Nanobody substitutions against a thioesterase domain-containing protein

Target, a thioesterase domain-containing protein from a marine sediment metagenome: MEIEDYTEVHVRAEDVDFMSIVHFNEYLNYFDFGFVSITSKLNFNVFESVKNGIVFPVKKVEIEYANSAIFGDIIKVHSRLLKIGNTSMTFAHECYRKSDNVLLTKGVMVRLIMDMNTNKLIKITEFFKHLI

Starting binder, a nanobody (VHH): QVQLQESGGGLVQAGGSLRLSCAASGSVRSMFLTGWYRQAPGKQRELLASIFSDGVTKYADSVKDRFTISRDNAKNTVYLQINSLKPEDTAVYYCNSDIDTGGEDLDEYWGQGTQVTVSS

The two are predicted to dock like this:
Amino acid sequence: MEIEDYTEVHVRAEDVDFMSIVHFNEYLNYFDFGFVSITSKLNFNVFESVKNGIVFPVKKVEIEYANSAIFGDIIKVHSRLLKIGNTSMTFAHECYRKSDNVLLTKGVMVRLIMDMNTNKLIKITEFFKHLI
Amino acid sequence: QVQLQESGGGLVQAGGSLRLSCAASGSVRSMFLTGWYRQAPGKQRELLASIFSDGVTKYADSVKDRFTISRDNAKNTVYLQINSLKPEDTAVYYCNSDIDTGGEDLDEYWGQGTQVTVSS
């Protein structure tokens, strides 16, 4: 079974740059919304995890920009779990303009799991063992 | 193959200081998260301090005013400065590191330990 999810983000005025297009770094925030969304399919909630001192630092990002979005666009964020390693999870995120399904941005994010109470990394299998 | 080697232990009088070193050898891109631990005879191993590759540190309350963790990325080495030593600091001191060797995962390594003995 493939684990994936969709969410929508409305482009706000503060998201755009001098060229009236979404500034390149804002797509990382949109990917974060995708991550928060897909975690429900992984049986955890990011905000509850953070309350318990569990965070998900990003180790690596690869991103490709295909087309621009503007203020007022609705962006569909498609997220997929690509790989579970020993200490890392790899997600794919793709942003499409909702009005015409044009690809805007695609990327891959590698995330870790860290317990801020102990300042230790948590192995992926150990994290999920306690959820399921 | 990666190895961690602790050094800098020894015998010291109470009130003295030592600087412990944890050097990583082999294919090391970074020591992403490194911690110093100690274990006295008959006790459980305890975390004393940790440091991330970006320099963020955390200390156990019991040692926070006397111990300082630091790093030298060029040497792939993490240090623990241990000051105002007391007899109760006597233990084997261990280094643990989650090391980035170039893949997406981090791999955990332990050193063999270095003895610190504090005499009165």
């Amino acid at each position: 079974m493939e684990i994936e999810d969709y969410t929508e983000v409305h482009v706000r005025a503060e998201d755009v740059d001098f060229m009236s297009i979404v500034h390149f770094n804002e797509y990382l925030n949109y990917f974060d919304f995708g991550f928060v969304s897909i975690t429900s399919k992984l049986n955890f909630n990011v905000f509850e995890s953070v309350k318990n001192g569990i965070v998900f630092p990003v180790k690596k990002v690869e991103i490709e920009y295909a087309n621009s979005a503007i203020f007022g666009d609705i962006i569909k964020v498609h997220s997929r779990l690509l790989k579970i390693g020993n200490t890392s999870m790899t997600f794919a995120h793709e942003c499409y303009r909702k009005s015409d399904n044009v690809l805007l941005t695609k990327g891959v994010m590698v995330r870790l799991i860290m317990d801020m109470n102990t300042n230790k990394l948590i192995k992926i299998t150990e994290f999920f063992k306690h959820l399921i | 193959q990666v190895q961690l080697q602790e050094s800098g232990g020894g015998l010291v009088q109470a009130g003295g200081s030592l600087r412990l070193s944890c050097a990583a050898s082999g294919s090391v891109r970074s020591m992403f998260l490194t911690g110093w631990y100690r274990q006295a005879p008959g006790k459980q191993r305890e975390l004393l301090a940790s440091i991330f590759s970006d320099g963020v540190t955390k200390y156990a309350d019991s040692v926070k005013d006397r111990f300082t963790i630091s790093r030298d990325n060029a040497k792939n080495t993490v240090y623990l400065q241990i000051n105002s030593l007391k007899p109760e600091d006597t233990a084997v001191y261990y280094c643990n590191s989650d090391i980035d060797t170039g893949g997406e995962d981090l791999d955990e390594y332990w050193g063999q330990g270095t003895q610190v003995t504090v005499s009165s």

The site on the target combines strand residues, including Lys59, Lys83 and Val110, with two loop stretches, Gly85 to Ser88 and Leu112 to Lys123. Numbering runs sequentially along each chain and follows no antibody scheme. All structures and outcomes here come from computation rather than measurement. Each mutant is made from and compared with the incumbent, the best design so far.

The E108D mutant is predicted to bind the target worse. In the starting design, Glu108 in the binder's CDR3 forms a salt bridge with target Lys120. Aspartate keeps the charge but only grazes target Lys120 and Lys123, probably because it is one methylene too short. The starting design remains the incumbent.

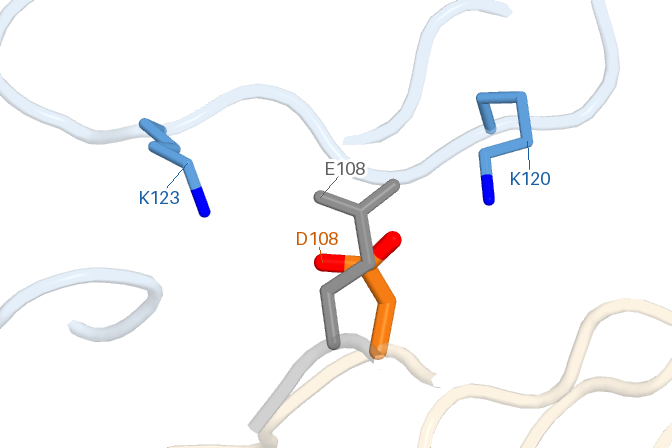
E108D near target Lys120 and Lys123, with the old side chain in gray, the new one in orange and target residues in blue. Here and below, any dashes link polar atoms that lie close in one sampled model; only those that persist from model to model count as bonds in the text.

For L106A, the computed verdict is neutral. Binder Leu106, in CDR3, rests against target Lys59 and Leu121 and makes a backbone hydrogen bond to target Thr87. Alanine gives up the packing but keeps that bond, and binder Asp107 gains a hydrogen bond to target Asn86, which may offset the loss. Leucine stays.

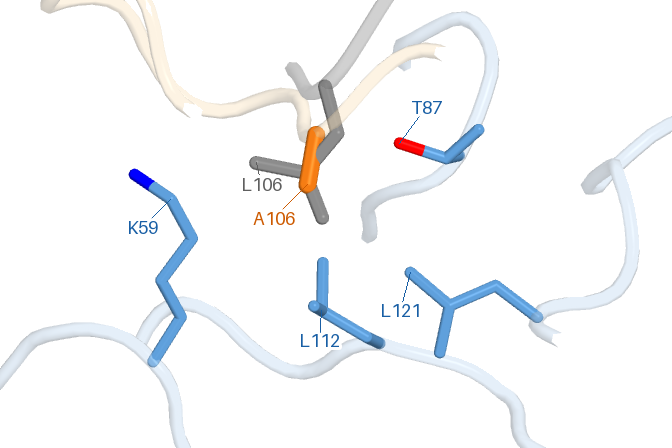
L106A with target Lys59, Thr87, Leu112 and Leu121.

According to the model, D105K likely diminishes binding severely. Binder Asp105, also in CDR3, nestles against target Gly85 and Asn86, hydrogen bonding to the backbone of Asn86, Thr87 and Ser88 and to the Ser88 side chain. With lysine, the binder cannot be placed reliably. A long, positive side chain presumably cannot replace a compact hydrogen bond acceptor in this loop, and the substitution is dropped.

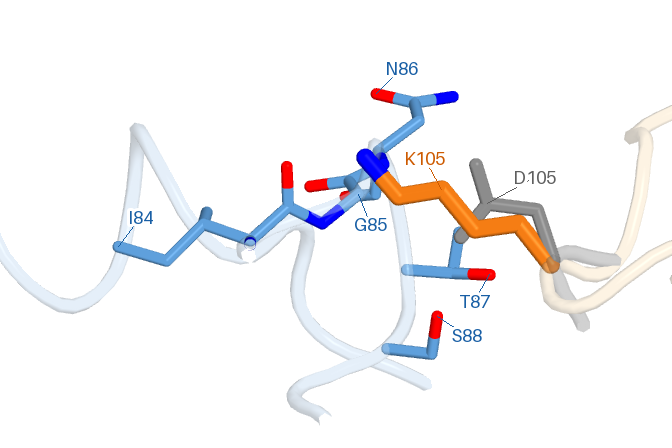
D105K laid onto the earlier design's pose, with target residues Ile84 through Ser88.

Following S50A, the modelled complex shows impaired binding. Ser50 in the binder's CDR2 hydrogen bonds to target Asn119, whereas alanine has no lasting contact with the target. The two side chains differ only by a hydroxyl, so the lost bond is the likely cause. Serine is retained.

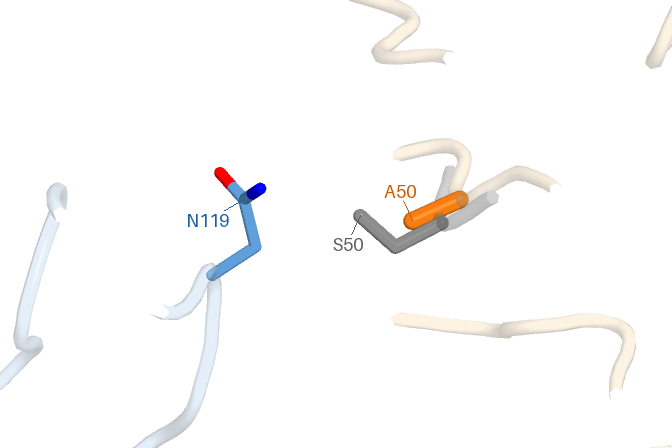
S50A beside target Asn119.

D105Q is predicted to be strongly affinity-reducing. The model finds no trustworthy arrangement for this mutant, so its contacts cannot be described. Glutamine can form hydrogen bonds, but it is longer than aspartate and uncharged, and either difference could spoil the fit that binder Asp105 has with the target's Gly85 to Ser88 loop. The incumbent is unchanged.

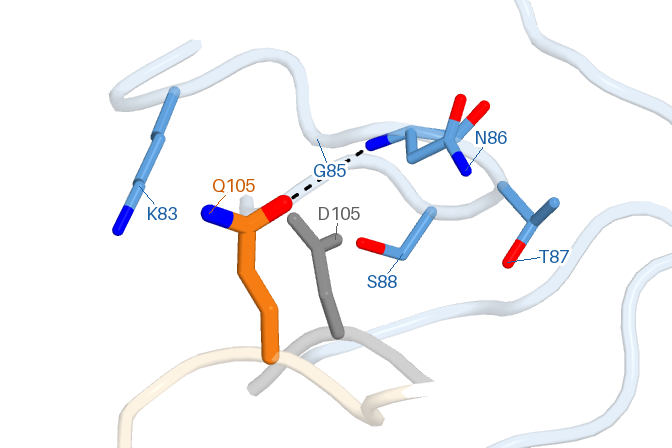
D105Q with target Lys83 and Gly85 through Ser88.

The next modelled substitution is F52T, and it appears to enhance binding. Binder Phe52, in CDR2, lies against target Met114, while the smaller threonine only brushes target Met114 and Asn119. Nearby, binder Val56 gains a backbone hydrogen bond to target Asn119. Removing the ring may let CDR2 settle into a position worth more than the lost packing. This mutant becomes the incumbent.

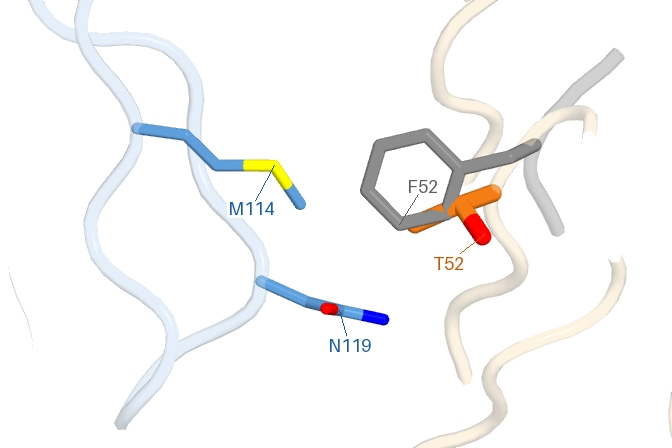
F52T with target Met114 and Asn119.

The D105E mutant is expected to bind worse than this new incumbent. Glutamate still touches target Gly85 and bonds to the Asn86 backbone and the Ser88 side chain, but it loses aspartate's bonds to target Thr87 and the Ser88 backbone. Other contacts rearrange: binder Leu47 and Ser50 engage target Thr118, for example, while binder Glu104 leaves target Val110. Since the charge is conserved, the extra length is the probable fault. Aspartate stays.

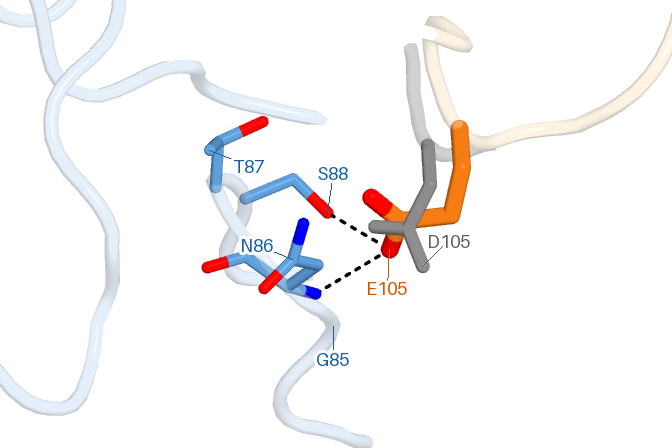
D105E at target Gly85, Asn86, Thr87 and Ser88.

V56N receives a neutral verdict from the model. This binder CDR2 position hydrogen bonds to target Asn119 through its backbone, and does so with either valine or asparagine. That plausibly explains why a more polar side chain makes little difference. The substitution is not adopted.

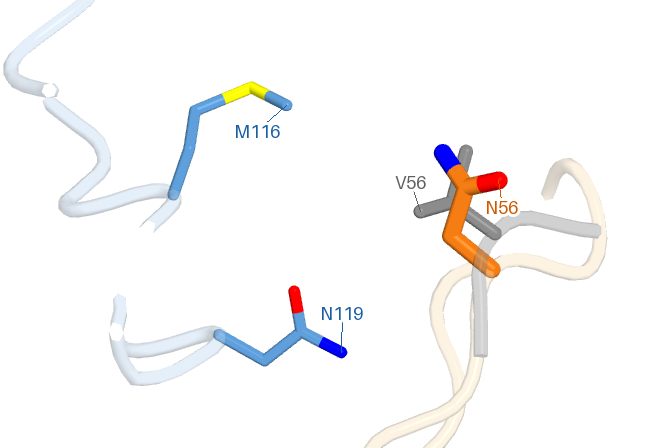
V56N near target Met116 and Asn119.

The prediction for D100G is that it likely weakens binding by a wide margin. Asp100 in the binder's CDR3 sits against target Lys59 and forms a salt bridge with it, while glycine holds no stable contact. Binder Val56 also loses its bond to target Asn119, and binder Leu106 leaves target Leu112, although binder Phe32 picks up target Leu121. Both the missing charge pair and a more flexible loop could contribute. The incumbent stands.

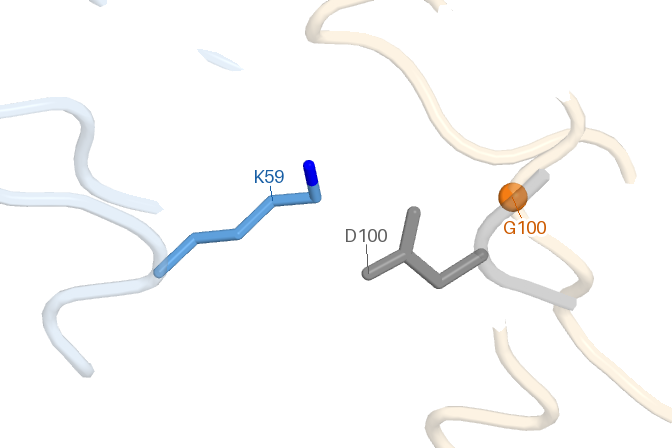
D100G beside target Lys59.

Following D105Q, now on the F52T background, the complex shows greatly impaired binding in the model. The incumbent's Asp105 bonds to both backbone and side chains in the target loop around Thr87, whereas the glutamine mutant again has no dependable placement. The CDR2 change evidently does not make glutamine tolerable, and aspartate is kept.

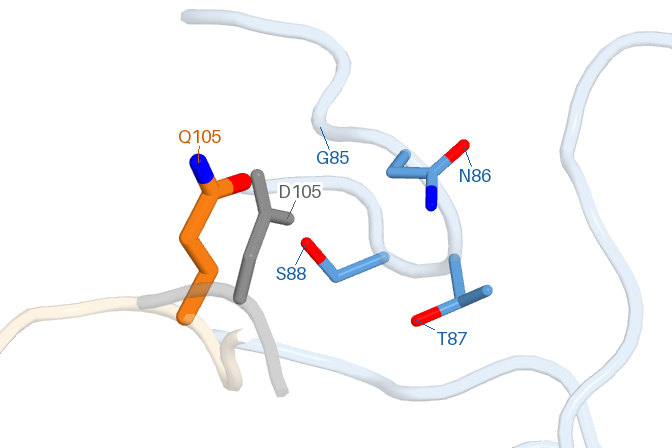
D105Q with target Gly85, Asn86, Thr87 and Ser88.

D98W is computed to be affinity-enhancing. Binder Asp98, in CDR3, touches only target Leu121, placing a carboxylate against a hydrophobic side chain. Tryptophan keeps that contact and extends to target Thr87 and Lys123. Its broad ring probably suits the nonpolar surface offered by leucine, the threonine methyl and the lysine's carbon chain. D98W joins F52T in the incumbent.

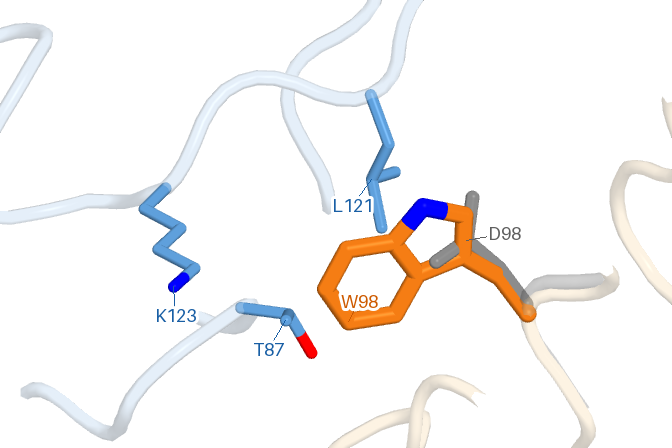
D98W with target Thr87, Leu121 and Lys123.

When K58A is modelled, it appears to leave binding unaffected. Binder Lys58, in CDR2, leans on target Asn117 and Asn119 without forming a salt bridge, and alanine keeps only the Asn119 contact. The lysine's length and charge therefore seem to add little. The substitution is not carried forward.

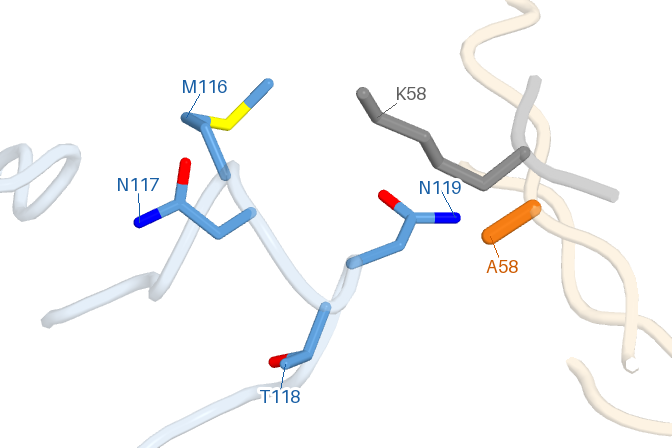
K58A with target Met116, Asn117, Thr118 and Asn119.

The D100G mutant, this time with binder Trp98 present, is predicted to bind far worse. The salt bridge to target Lys59 disappears again, and the binder shifts on the target. Binder Phe32 loses target Met114, and binder Leu33 loses target Lys120 and Leu121. New contacts, from binder Leu47 to target Asn119 and binder Glu108 to target Lys120, apparently cannot compensate. Asp100 remains in the binder.

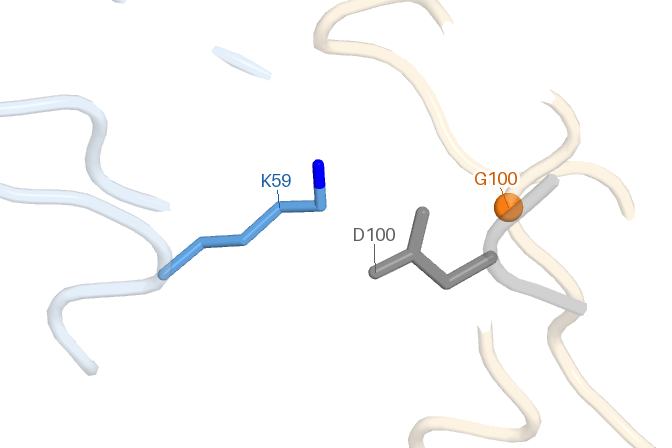
D100G shown with target Lys59.

For L106Q, the computed verdict is a large loss. The incumbent's Leu106 lies among target Lys59, Leu112 and Leu121, and the glutamine mutant yields no reliable complex. Alanine was tolerated here, albeit on an earlier background, so lost leucine packing alone is an unconvincing explanation. More likely, a polar amide is costly in these largely nonpolar surroundings. Leucine is retained.

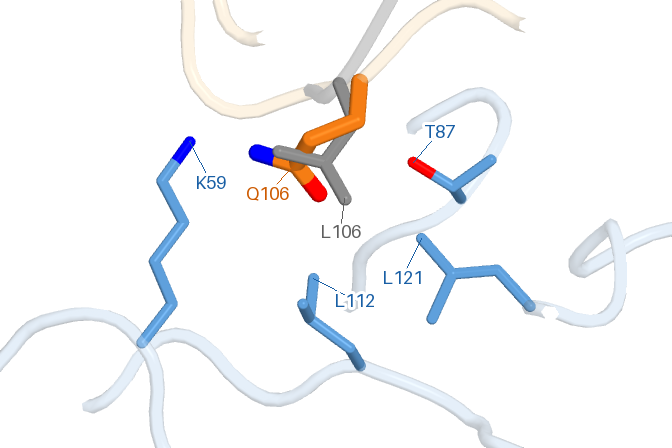
L106Q with target Lys59, Thr87, Leu112 and Leu121.

From what the model says, E104D likely enhances binding. At this binder CDR3 position, both acids form a salt bridge with target Lys83 and contact target Val110. Aspartate adds a backbone hydrogen bond to target Ser88, perhaps because the shorter side chain draws the loop closer. E104D is carried forward with F52T and D98W.

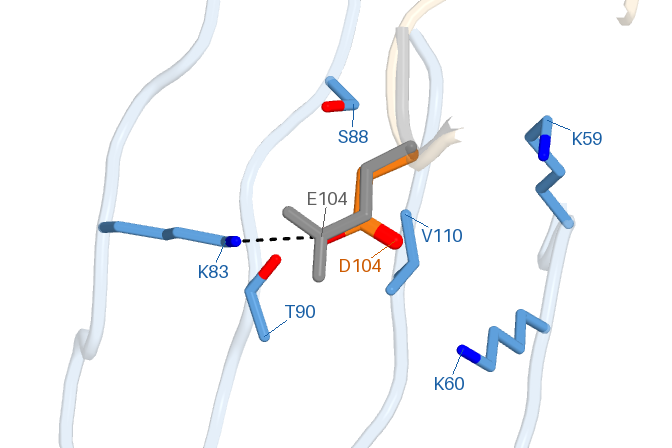
E104D with target Lys59, Lys60, Lys83, Ser88, Thr90 and Val110.

After L33A, predicted binding is essentially unchanged. Binder Leu33, in CDR1, lies across target Asn119, Lys120 and Leu121, while alanine merely skims Asn119 and Leu121. Binder Leu47 and Ser50 gain contacts with target Thr118, and binder Thr52 with target Asn119, as binder Phe32, Lys58 and Asp100 lose some packing. These changes may roughly cancel. The incumbent keeps leucine.

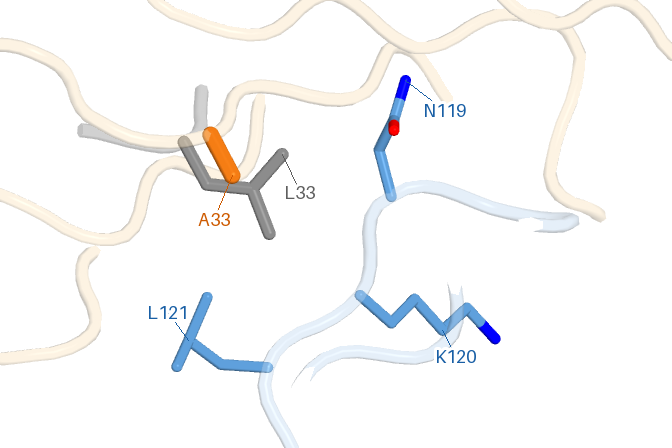
L33A with target Asn119, Lys120 and Leu121.

The model marks D105W as strongly affinity-reducing. It offers no credible placement to compare with the hydrogen bond network of binder Asp105. An indole is bulky and lacks the carboxylate's accepting oxygens, so it probably neither fits nor satisfies the target loop around Thr87. The substitution is dropped.

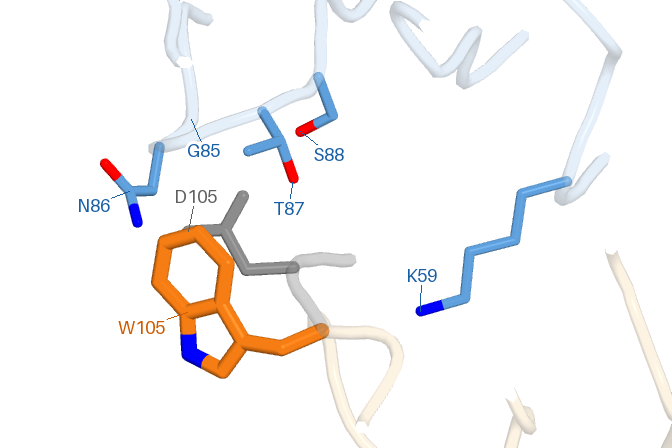
D105W with target Lys59 and Gly85 through Ser88.

The best design overall carries F52T, D98W and E104D. It is predicted to bind far better than the starting nanobody, and its interface is modelled with confidence.

Final binder: QVQLQESGGGLVQAGGSLRLSCAASGSVRSMFLTGWYRQAPGKQRELLASITSDGVTKYADSVKDRFTISRDNAKNTVYLQINSLKPEDTAVYYCNSWIDTGGDDLDEYWGQGTQVTVSS

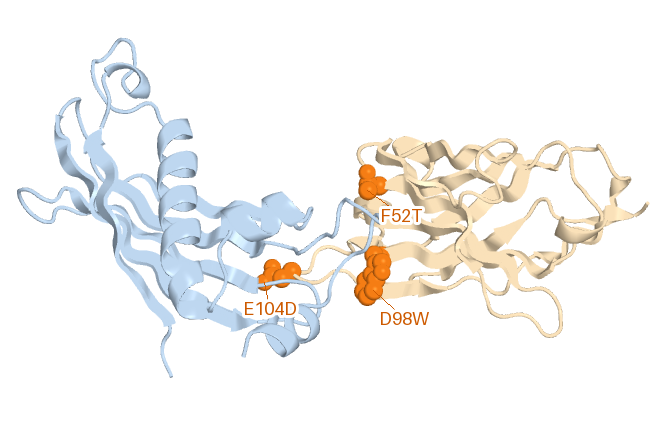
The whole final complex, with the target in pale blue, the binder in pale orange and the side chains changed by F52T, D98W and E104D as orange spheres.

The predictions favor a binder whose CDR3 presents short acidic side chains to this target. Binder Asp105 fits the target's Gly85 to Ser88 loop, apparently through both its length and its carboxylate. Binder Asp100 pairs with target Lys59, and at binder position 104 aspartate is preferred to glutamate opposite target Lys83. Around target Leu121, the predictions favor nonpolar partners: tryptophan at binder position 98 and leucine at 106, where alanine is also tolerated in the starting design.

In the binder's CDR2, the model favors hydrogen bonds to target Asn119 from the Ser50 hydroxyl and the backbone at position 56, with threonine rather than phenylalanine at 52. The side chains at binder positions 33, 56 and 58 look permissive, though each is tested with only one substitution. The binder changes to avoid on these predictions are replacing Asp105, even with glutamate, and putting glycine at 100 or glutamine at 106. Removing the Ser50 hydroxyl or shortening Glu108, both tested only in the starting design, carries a smaller but clear predicted cost.